The target is an ATPase from Actinomycetes, possibly a single domain of it.

Target sequence: MNNAVQEATEIDPLDRIEKNIKINAGPEKVFEIVSRPGWWINDGTEIDPEPDLRQEGDVTVVSSPKLGEYRMQTVASDPPHYVAIRWHHQLPDDGIKRSTLVEFRLEPQPDGVLLSVVESGFSKLQKPREDWLADRAGNTEGWELELGLVRALVEAS

Starting minibinder sequence: MSEKEEVFEEKDKLFKKYMKAVQAYLNGSSPPYTREQILELLEDVKELLKDSEEGVRIAEEIMKSDLGKYRMMLKIVNLLDKHWKKLKASR

Folding the sequences together gives this model.
């Protein structure tokens, strides 16, 4: 008669990156930048003004001779407030999906916007915990750098 | 005659090898590197670039930096890309 109730597992706070930056620009201008799939694929010096993009169905492939190919898939969009992009870290031939979800939110401010990024799902990358924690650590450093590039680009124009 | 071509091919192989390693780290498809392993990679890159005063200097600056591993690898990929393009242009 008595069955053990499966308890919902607590969301692991380490499975998530959250960063934000205040930008003195309108939300439409910022959204134009951050809604491009894979805009953050660069060497940290500038956002690529002429990206090499192609479509494979509903997946956008971002190509960089220097950095390789990256596969992105926009899964939700509510311009100019929100966009969600699935970042495929590797496309395995075994059909197992290895991706994180990247979400950008634009919150209006009196003199601009608060741009937030959340990347989540590292624990589902089908790799050892120490490996996806390293991915998370690297991407944390990367998001700090890349959000700064968005601000620099929109505020310089 | 073929000595120039052999040198080009050997260097091209090494650039490919190191570029693949760095790209795999940056896109999450390799096991994580320790800082010591990145420093070992930088010694190899420095040897590859030994004929370039600029290349050696930049490699040594990365080795002495207090950068996190991700930013070290970004600088390494830039260094490799720049010099691999120079090699290809010289052929």
């Amino acid at each position: 008669m008595n069955n053990a109730v499966q308890e919902a597992t607590e969301i692991d706070p380490l499975d998530r990156i959250e960063k934000n930056i205040k930008i003195n620009a309108g939300p439409e201008k910022v959204f134009e930048i951050v809604s491009r799939p894979g805009w953050w694929i660069n060497d940290g010096t500038e956002i690529d003004p002429e990206p090499d993009l192609r479509q494979e169905g509903d997946v956008t492939v971002v190509s960089s001779p220097k950095l390789g190919e990256y596969r992105m898939q926009t899964v939700a969009s509510d311009p100019p407030h929100y966009v969600a992009i699935r970042w495929h870290h590797q496309l395995p031939d075994d059909g197992i999906k290895r991706s994180t979800l990247v979400e950008f939110r634009l919150e209006p401010q009196p003199d601009g916007v608060l741009l937030s990024v959340v990347e989540s799902g590292f624990s589902k990358l089908q790799k050892p915990r120490e490996d996806w924690l390293a991915d998370r650590a690297g991407n944390t450093e990367g998001w700090e750098l890349e959000l700064g590039l968005v601000r620099a680009l929109v505020e310089a124009s | 005659m073929s000595e120039k071509e052999e040198v080009f091919e050997e260097k091209d192989k090494l650039f490919k090898k190191y570029m693949k390693a760095v790209q795999a780290y940056l896109n999450g498809s390799s096991p994580p590197y320790t800082r010591e392993q990145i420093l070992e990679l930088l010694e190899d890159v420095k040897e590859l670039l030994k004929d370039s005063e600029e290349g050696v200097r930049i490699a040594e600056e990365i080795m002495k930096s207090d950068l996190g591993k991700y930013r070290m690898m970004l600088k390494i990929v830039n260094l490799l890309d720049k010099h691999w393009k120079k090699l290809k242009a010289s052929r």

All structures and binding outcomes here are computational predictions, and none has been measured.

Binder R71, in helix 4, lies against target E141 and forms a salt bridge with it. Does R71Y reduce predicted binding to the target?

Result: Yes, it is predicted to reduce it greatly, and the mutant cannot be placed reliably on the target. A rigid aromatic ring is probably hard to accommodate so close to the target's helix. The starting design remains the parent, meaning the best design so far, from which the next mutant is made.

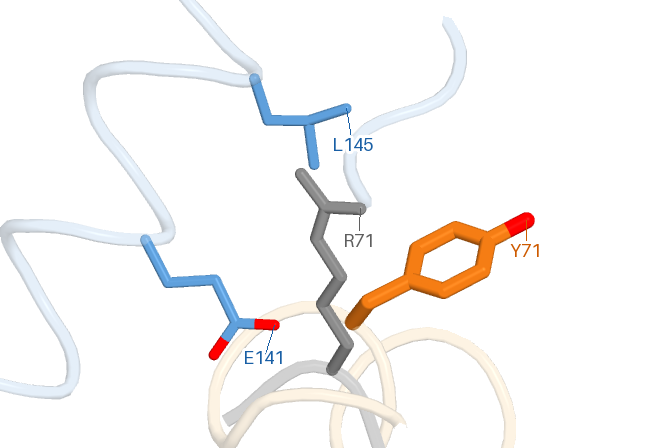
R71Y is laid onto the parent's pose near target E141 and L145, with the old side chain gray, the new one orange and target residues blue. Each close-up shows one of several predicted models, with close polar atoms joined by dashes; a bond that most other predictions lack is treated as absent in the text.

Farther along helix 4, binder D81 rests against target K66. Should D81K be avoided?

Result: Yes, predicted binding drops sharply, and no dependable bound arrangement emerges. The substitution turns a negative charge into a positive one beside a target lysine, so repulsion is a likely cause. D81 stays.

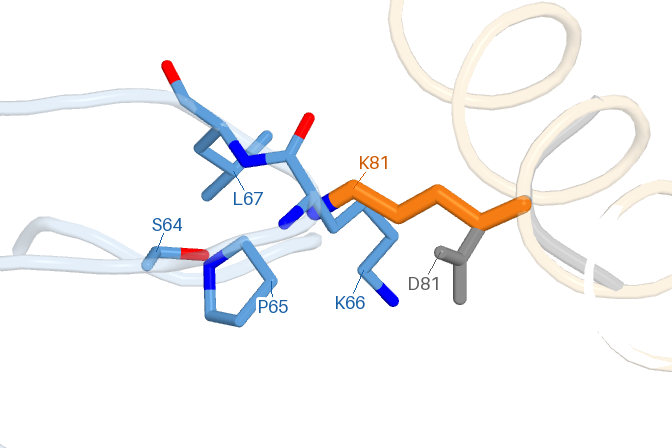
D81K is overlaid on the parent's pose beside target S64, P65, K66 and L67.

Binder V77, also in helix 4, touches target K66 and L67. Is V77F likely to strengthen binding?

Result: No, it is expected to weaken it severely, leaving no convincing model of the complex. Valine offers a compact nonpolar surface to the leucine and the hydrocarbon stem of the lysine, and a phenyl ring may need more room than they allow. The parent is unchanged.

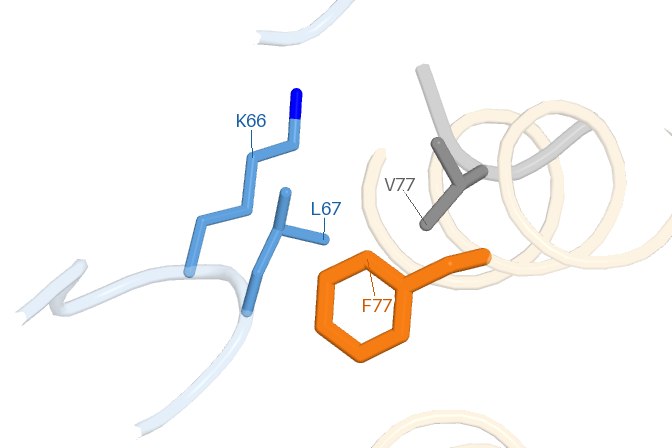
V77F is shown with target K66 and L67.

Binder P32 sits in a loop, against D131 and A134 of a target helix. How does P32K compare with the parent in predicted affinity?

Result: It falls short of the parent and is set aside. The lysine forms salt bridges with target E130 and D131, while the bridge between binder R71 and target E141 disappears. The new charge pairs apparently do not make up for proline's fit or its stiffening of the loop.

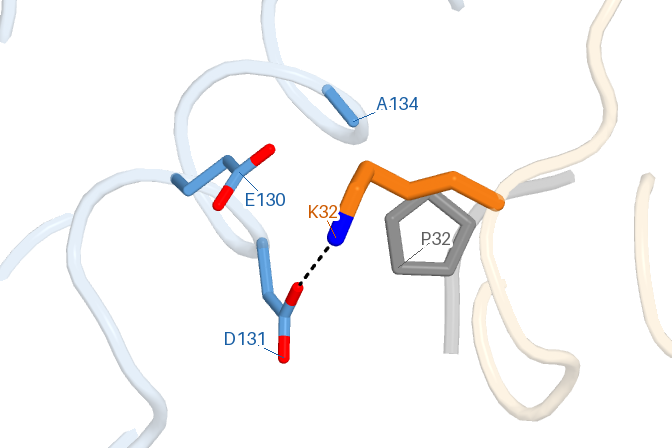
P32K is shown with target E130, D131 and A134.

Binder G68, in the loop just before helix 4, only grazes target E141. Is predicted binding enhanced by G68F?

Result: No, it is greatly diminished in the model, and the binder's placement becomes uncertain. There may be no space for a ring here, or the turn may need a backbone shape that glycine adopts more easily. G68 is retained.

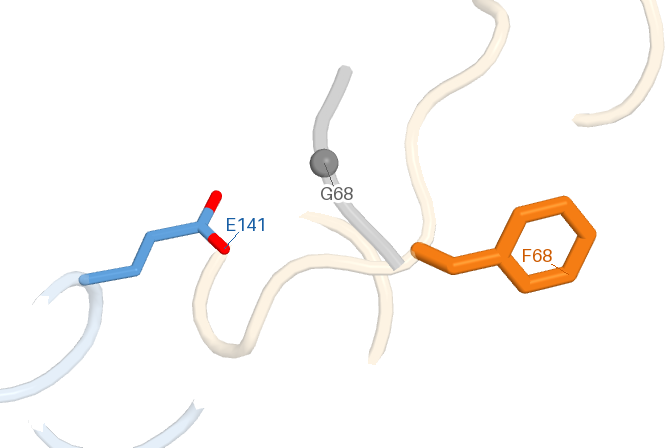
G68F is laid onto the parent's pose next to target E141.

The parent still has R71 paired with target E141. Does R71K reduce predicted binding?

Result: No, computed binding holds at about the same level, and the parent stays. Lysine still leans on target E141 but makes no salt bridge. This suggests that the bridge contributes little, and that the trouble with tyrosine lies more in its shape than in its lack of charge.

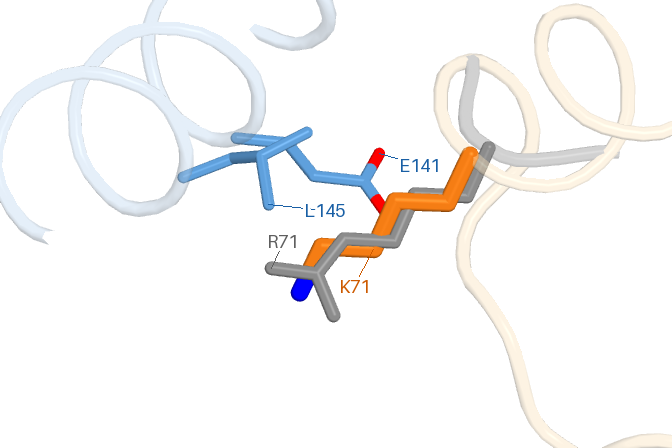
R71K is shown with target E141 and L145.

Binder L74, in helix 4, lies against D43 in a target loop. Should L74A be avoided?

Result: Yes, predicted binding falls steeply, with no trustworthy docking arrangement. Alanine probably cannot reach across the space that leucine fills. A nonpolar side chain can provide useful packing even when its neighbor is charged. L74 is kept.

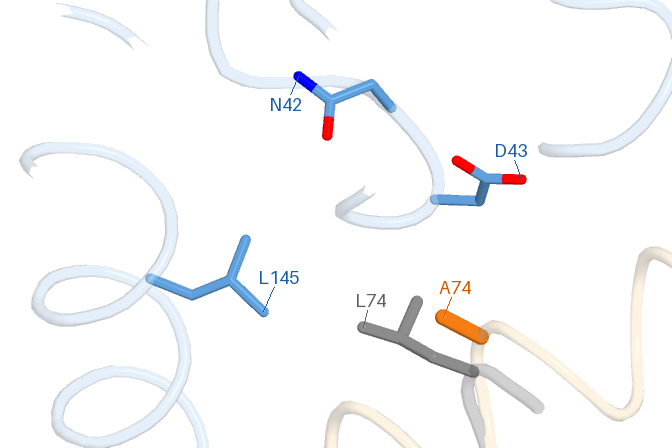
L74A is shown with target N42, D43 and L145.

Binder V77 remains in contact with target K66 and L67. Is V77W likely to strengthen binding?

Result: No, the prediction is much weaker binding, again without a well-defined complex. Phenylalanine and tryptophan both fare badly, which supports the idea that this spot is too tight for an aromatic side chain. Valine stays.

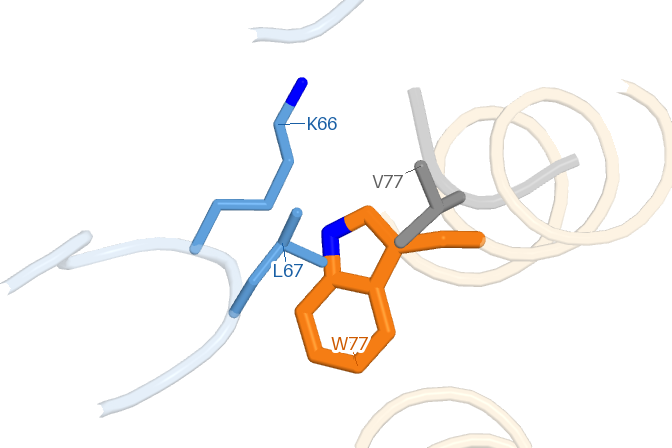
V77W is shown with target K66 and L67.

R71G removes the binder side chain that pairs with target E141. How does this mutant compare with the parent in predicted affinity?

Result: It outperforms the parent, and R71G is carried forward. The backbone of G71 now makes a hydrogen bond to target E141. Losing the side chain plausibly lets the glutamate approach the main chain. That reading fits the other residues tried here: flexible arginine and lysine can bend aside, whereas tyrosine's ring would get in the way.

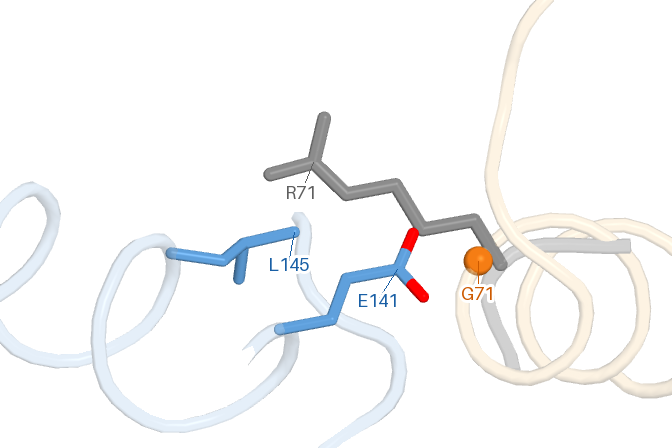
R71G is shown with target E141 and L145.

Binder G28, in a loop, makes a backbone hydrogen bond to target K127, while binder K69, in helix 4, just brushes target E141. Is predicted binding enhanced by G28N and K69E together?

Result: Yes, it is computed to improve, and the double mutant becomes the parent. N28 keeps the backbone bond, lies against target H89 and D135, and adds a hydrogen bond to target N139. Binder N27 also gains a hydrogen bond to the backbone of target E69. The binder's own E69 has only marginal contact with target E141. The new contacts cluster around position 28, but neither substitution is tested alone, so the credit cannot be assigned.

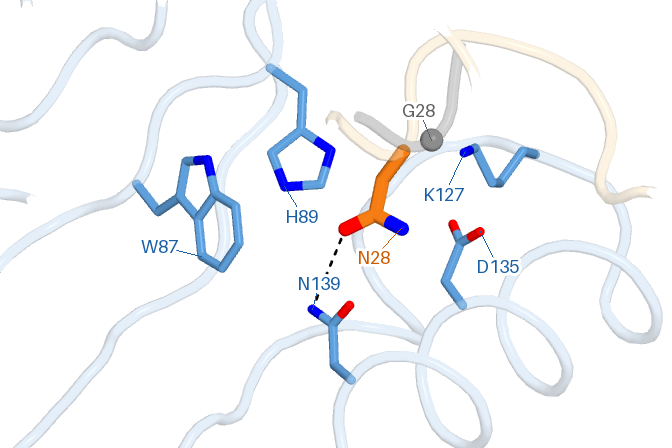
G28N is shown with target W87, H89, K127, D135 and N139.

Binder N27, in helix 1, bonds to the backbone of target E69 and touches target Y70, while binder S29, in the following loop, meets target L91. Does combining N27H with S29P reduce predicted binding?

Result: Yes, modelled binding declines, and neither substitution is kept. The binder shifts on the target: H27 has no lasting contact, and P29 lies against target R105. Binder Q23 also loses its hydrogen bond to the backbone of target P65 and its contacts with target K66 and L67. Either substitution, or both, could be dislodging this end of helix 1.

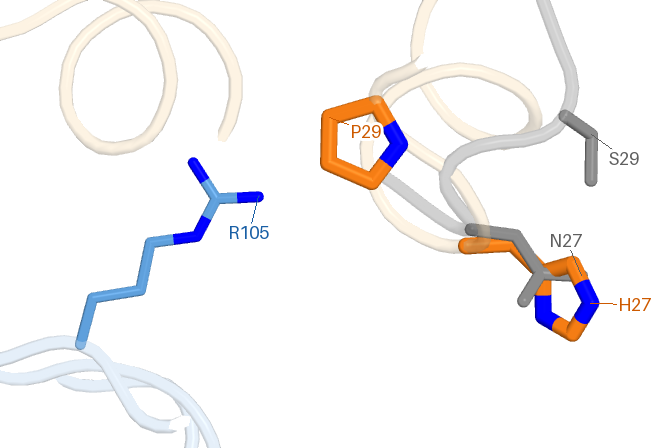
N27H and S29P are shown with target R105, with the parent laid onto the mutant's pose.

Binder N28 touches target H89 and D135, with a hydrogen bond to target N139 and a backbone bond to target K127. Should N28W be avoided?

Result: No, it boosts predicted binding and gives the next parent. Tryptophan spreads across target H89, T100, F122, L125, D135 and N139. Both hydrogen bonds at position 28 go, as do those from binder N27 to target E69 and from the binder Y70 backbone to target E141. Binder M19 also loses touch with target K66. Burying a broad ring against a partly hydrophobic patch appears to outweigh these losses.

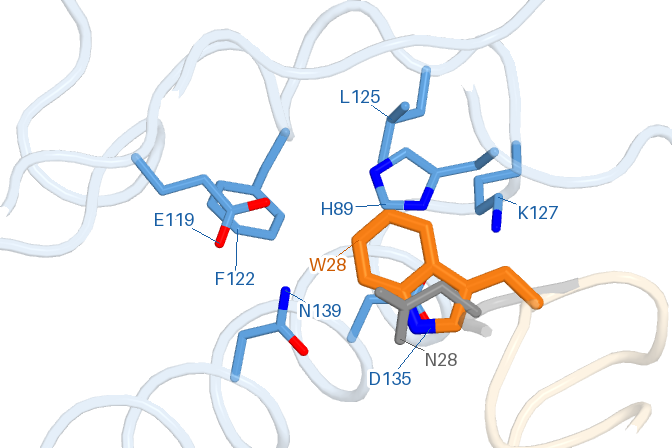
N28W is shown with target H89, E119, F122, L125, K127, D135 and N139.

Binder S30, in the same loop, has no persistent contact with the target. Is S30G likely to strengthen binding?

Result: No, it is predicted to weaken it greatly, so S30 stays. Glycine makes no stable contact either, and binder M19 regains its contact with target K66, so the contacts do not explain the loss. One possibility is that glycine loosens the loop that presents W28 and P32.

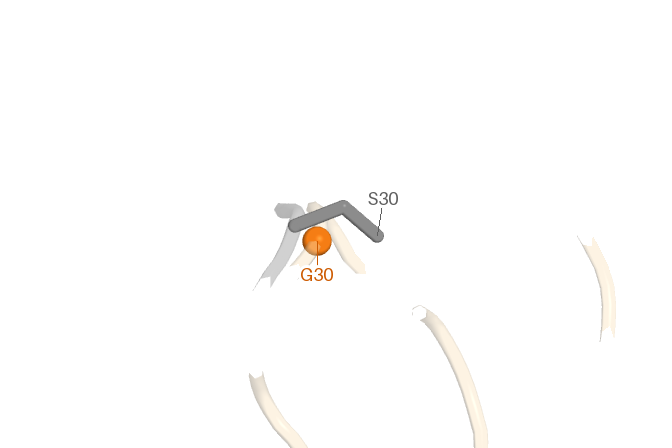
S30G is shown with no target residue close enough to be drawn.

Binder Y70, in helix 4, lies over G138 and G142 of a target helix. How does Y70L compare with the parent in predicted affinity?

Result: It falls far short, and no reliable binding mode is found. Two glycines about a turn apart leave an open patch on a helix, which a flat ring probably covers better than branched leucine can. The binder keeps Y70.

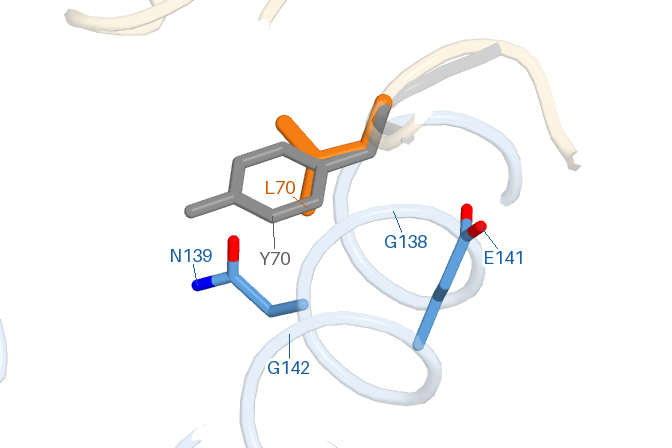
Y70L is overlaid on the parent's pose near target G138, N139, E141 and G142.

Binder S30 has no regular partner on the target, and binder V77 now rests on target K66. Is predicted binding enhanced by S30G together with V77I?

Result: No, computed binding is diminished, and the parent stands. I77 still touches target K66, G30 remains without a steady partner, and the backbone of binder Y70 regains its hydrogen bond to target E141. The loss is smaller than with S30G alone, so isoleucine may compensate in part, although V77I is not tested by itself.

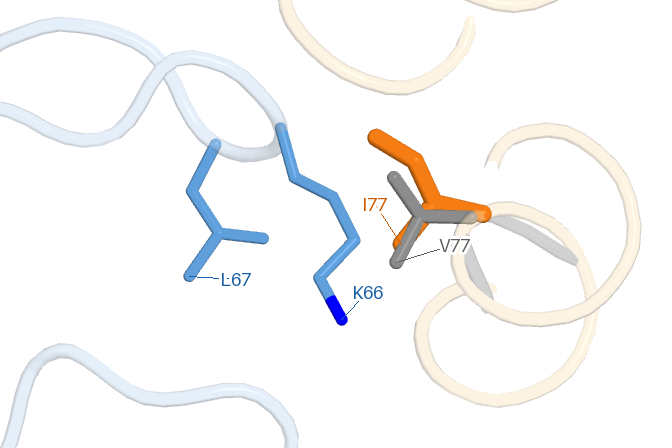
V77I is shown with target K66 and L67.

In the binder loop, P32 still sits against target D131 and A134. Does P32F reduce predicted binding?

Result: Yes, a large reduction is predicted, and proline is retained. F32 touches target A134 but no longer D131. Binder W28 meanwhile gains target W87 and loses target F122 and L125. Since lysine also does worse here, proline probably helps shape the loop, which in this parent holds the tryptophan against its hydrophobic partners.

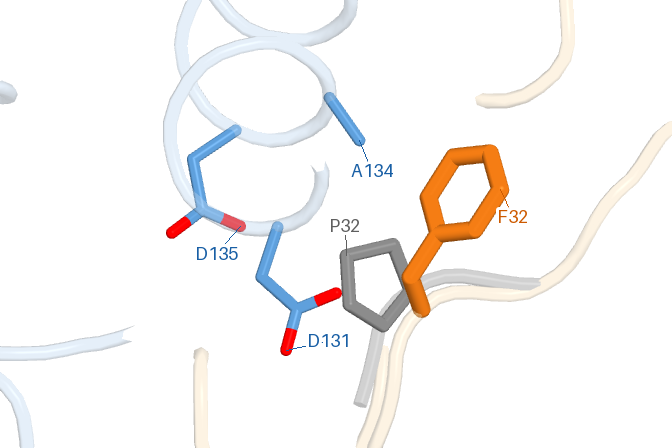
P32F is shown with target D131, A134 and D135.

The best design overall carries G28W, K69E and R71G. It is predicted to bind far better than the starting design, and its interface is modelled with confidence.

Final sequence: MSEKEEVFEEKDKLFKKYMKAVQAYLNWSSPPYTREQILELLEDVKELLKDSEEGVRIAEEIMKSDLGEYGMMLKIVNLLDKHWKKLKASR

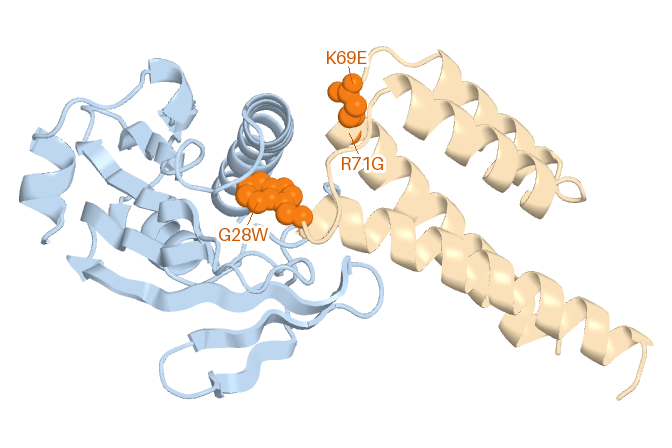
The whole final complex is shown with the target pale blue, the binder pale orange and the side chains that differ from the start as orange spheres.

Against this target, the predictions favor a binder loop that places a large aromatic side chain, W28, on the patch around target H89, F122 and L125. They also favor keeping binder S30 and P32, probably to hold that loop in shape. In helix 1, polar Q23 bonds to the backbone of target P65 and K66, and N27 lies against target Y70.

In and just before helix 4, the predictions favor glycines at binder positions 68 and 71, whose backbones bond to target E141, and a flat ring at 70 over target G138 and G142. Binder L74 supplies nonpolar bulk against target D43. Target K66 is met by a compact aliphatic residue at 77, a hydrogen bond from N78 and an acidic residue at 81. The separate value of binder E69 is unknown.

The predictions argue against aromatic rings at binder positions 68, 71 and 77, a positive charge at 81, trimming L74, giving up the ring at 70, and pairing N27H with S29P. They also caution against glycine at 30, even though that position has no steady contact, and against replacing P32, even when the exchange creates salt bridges.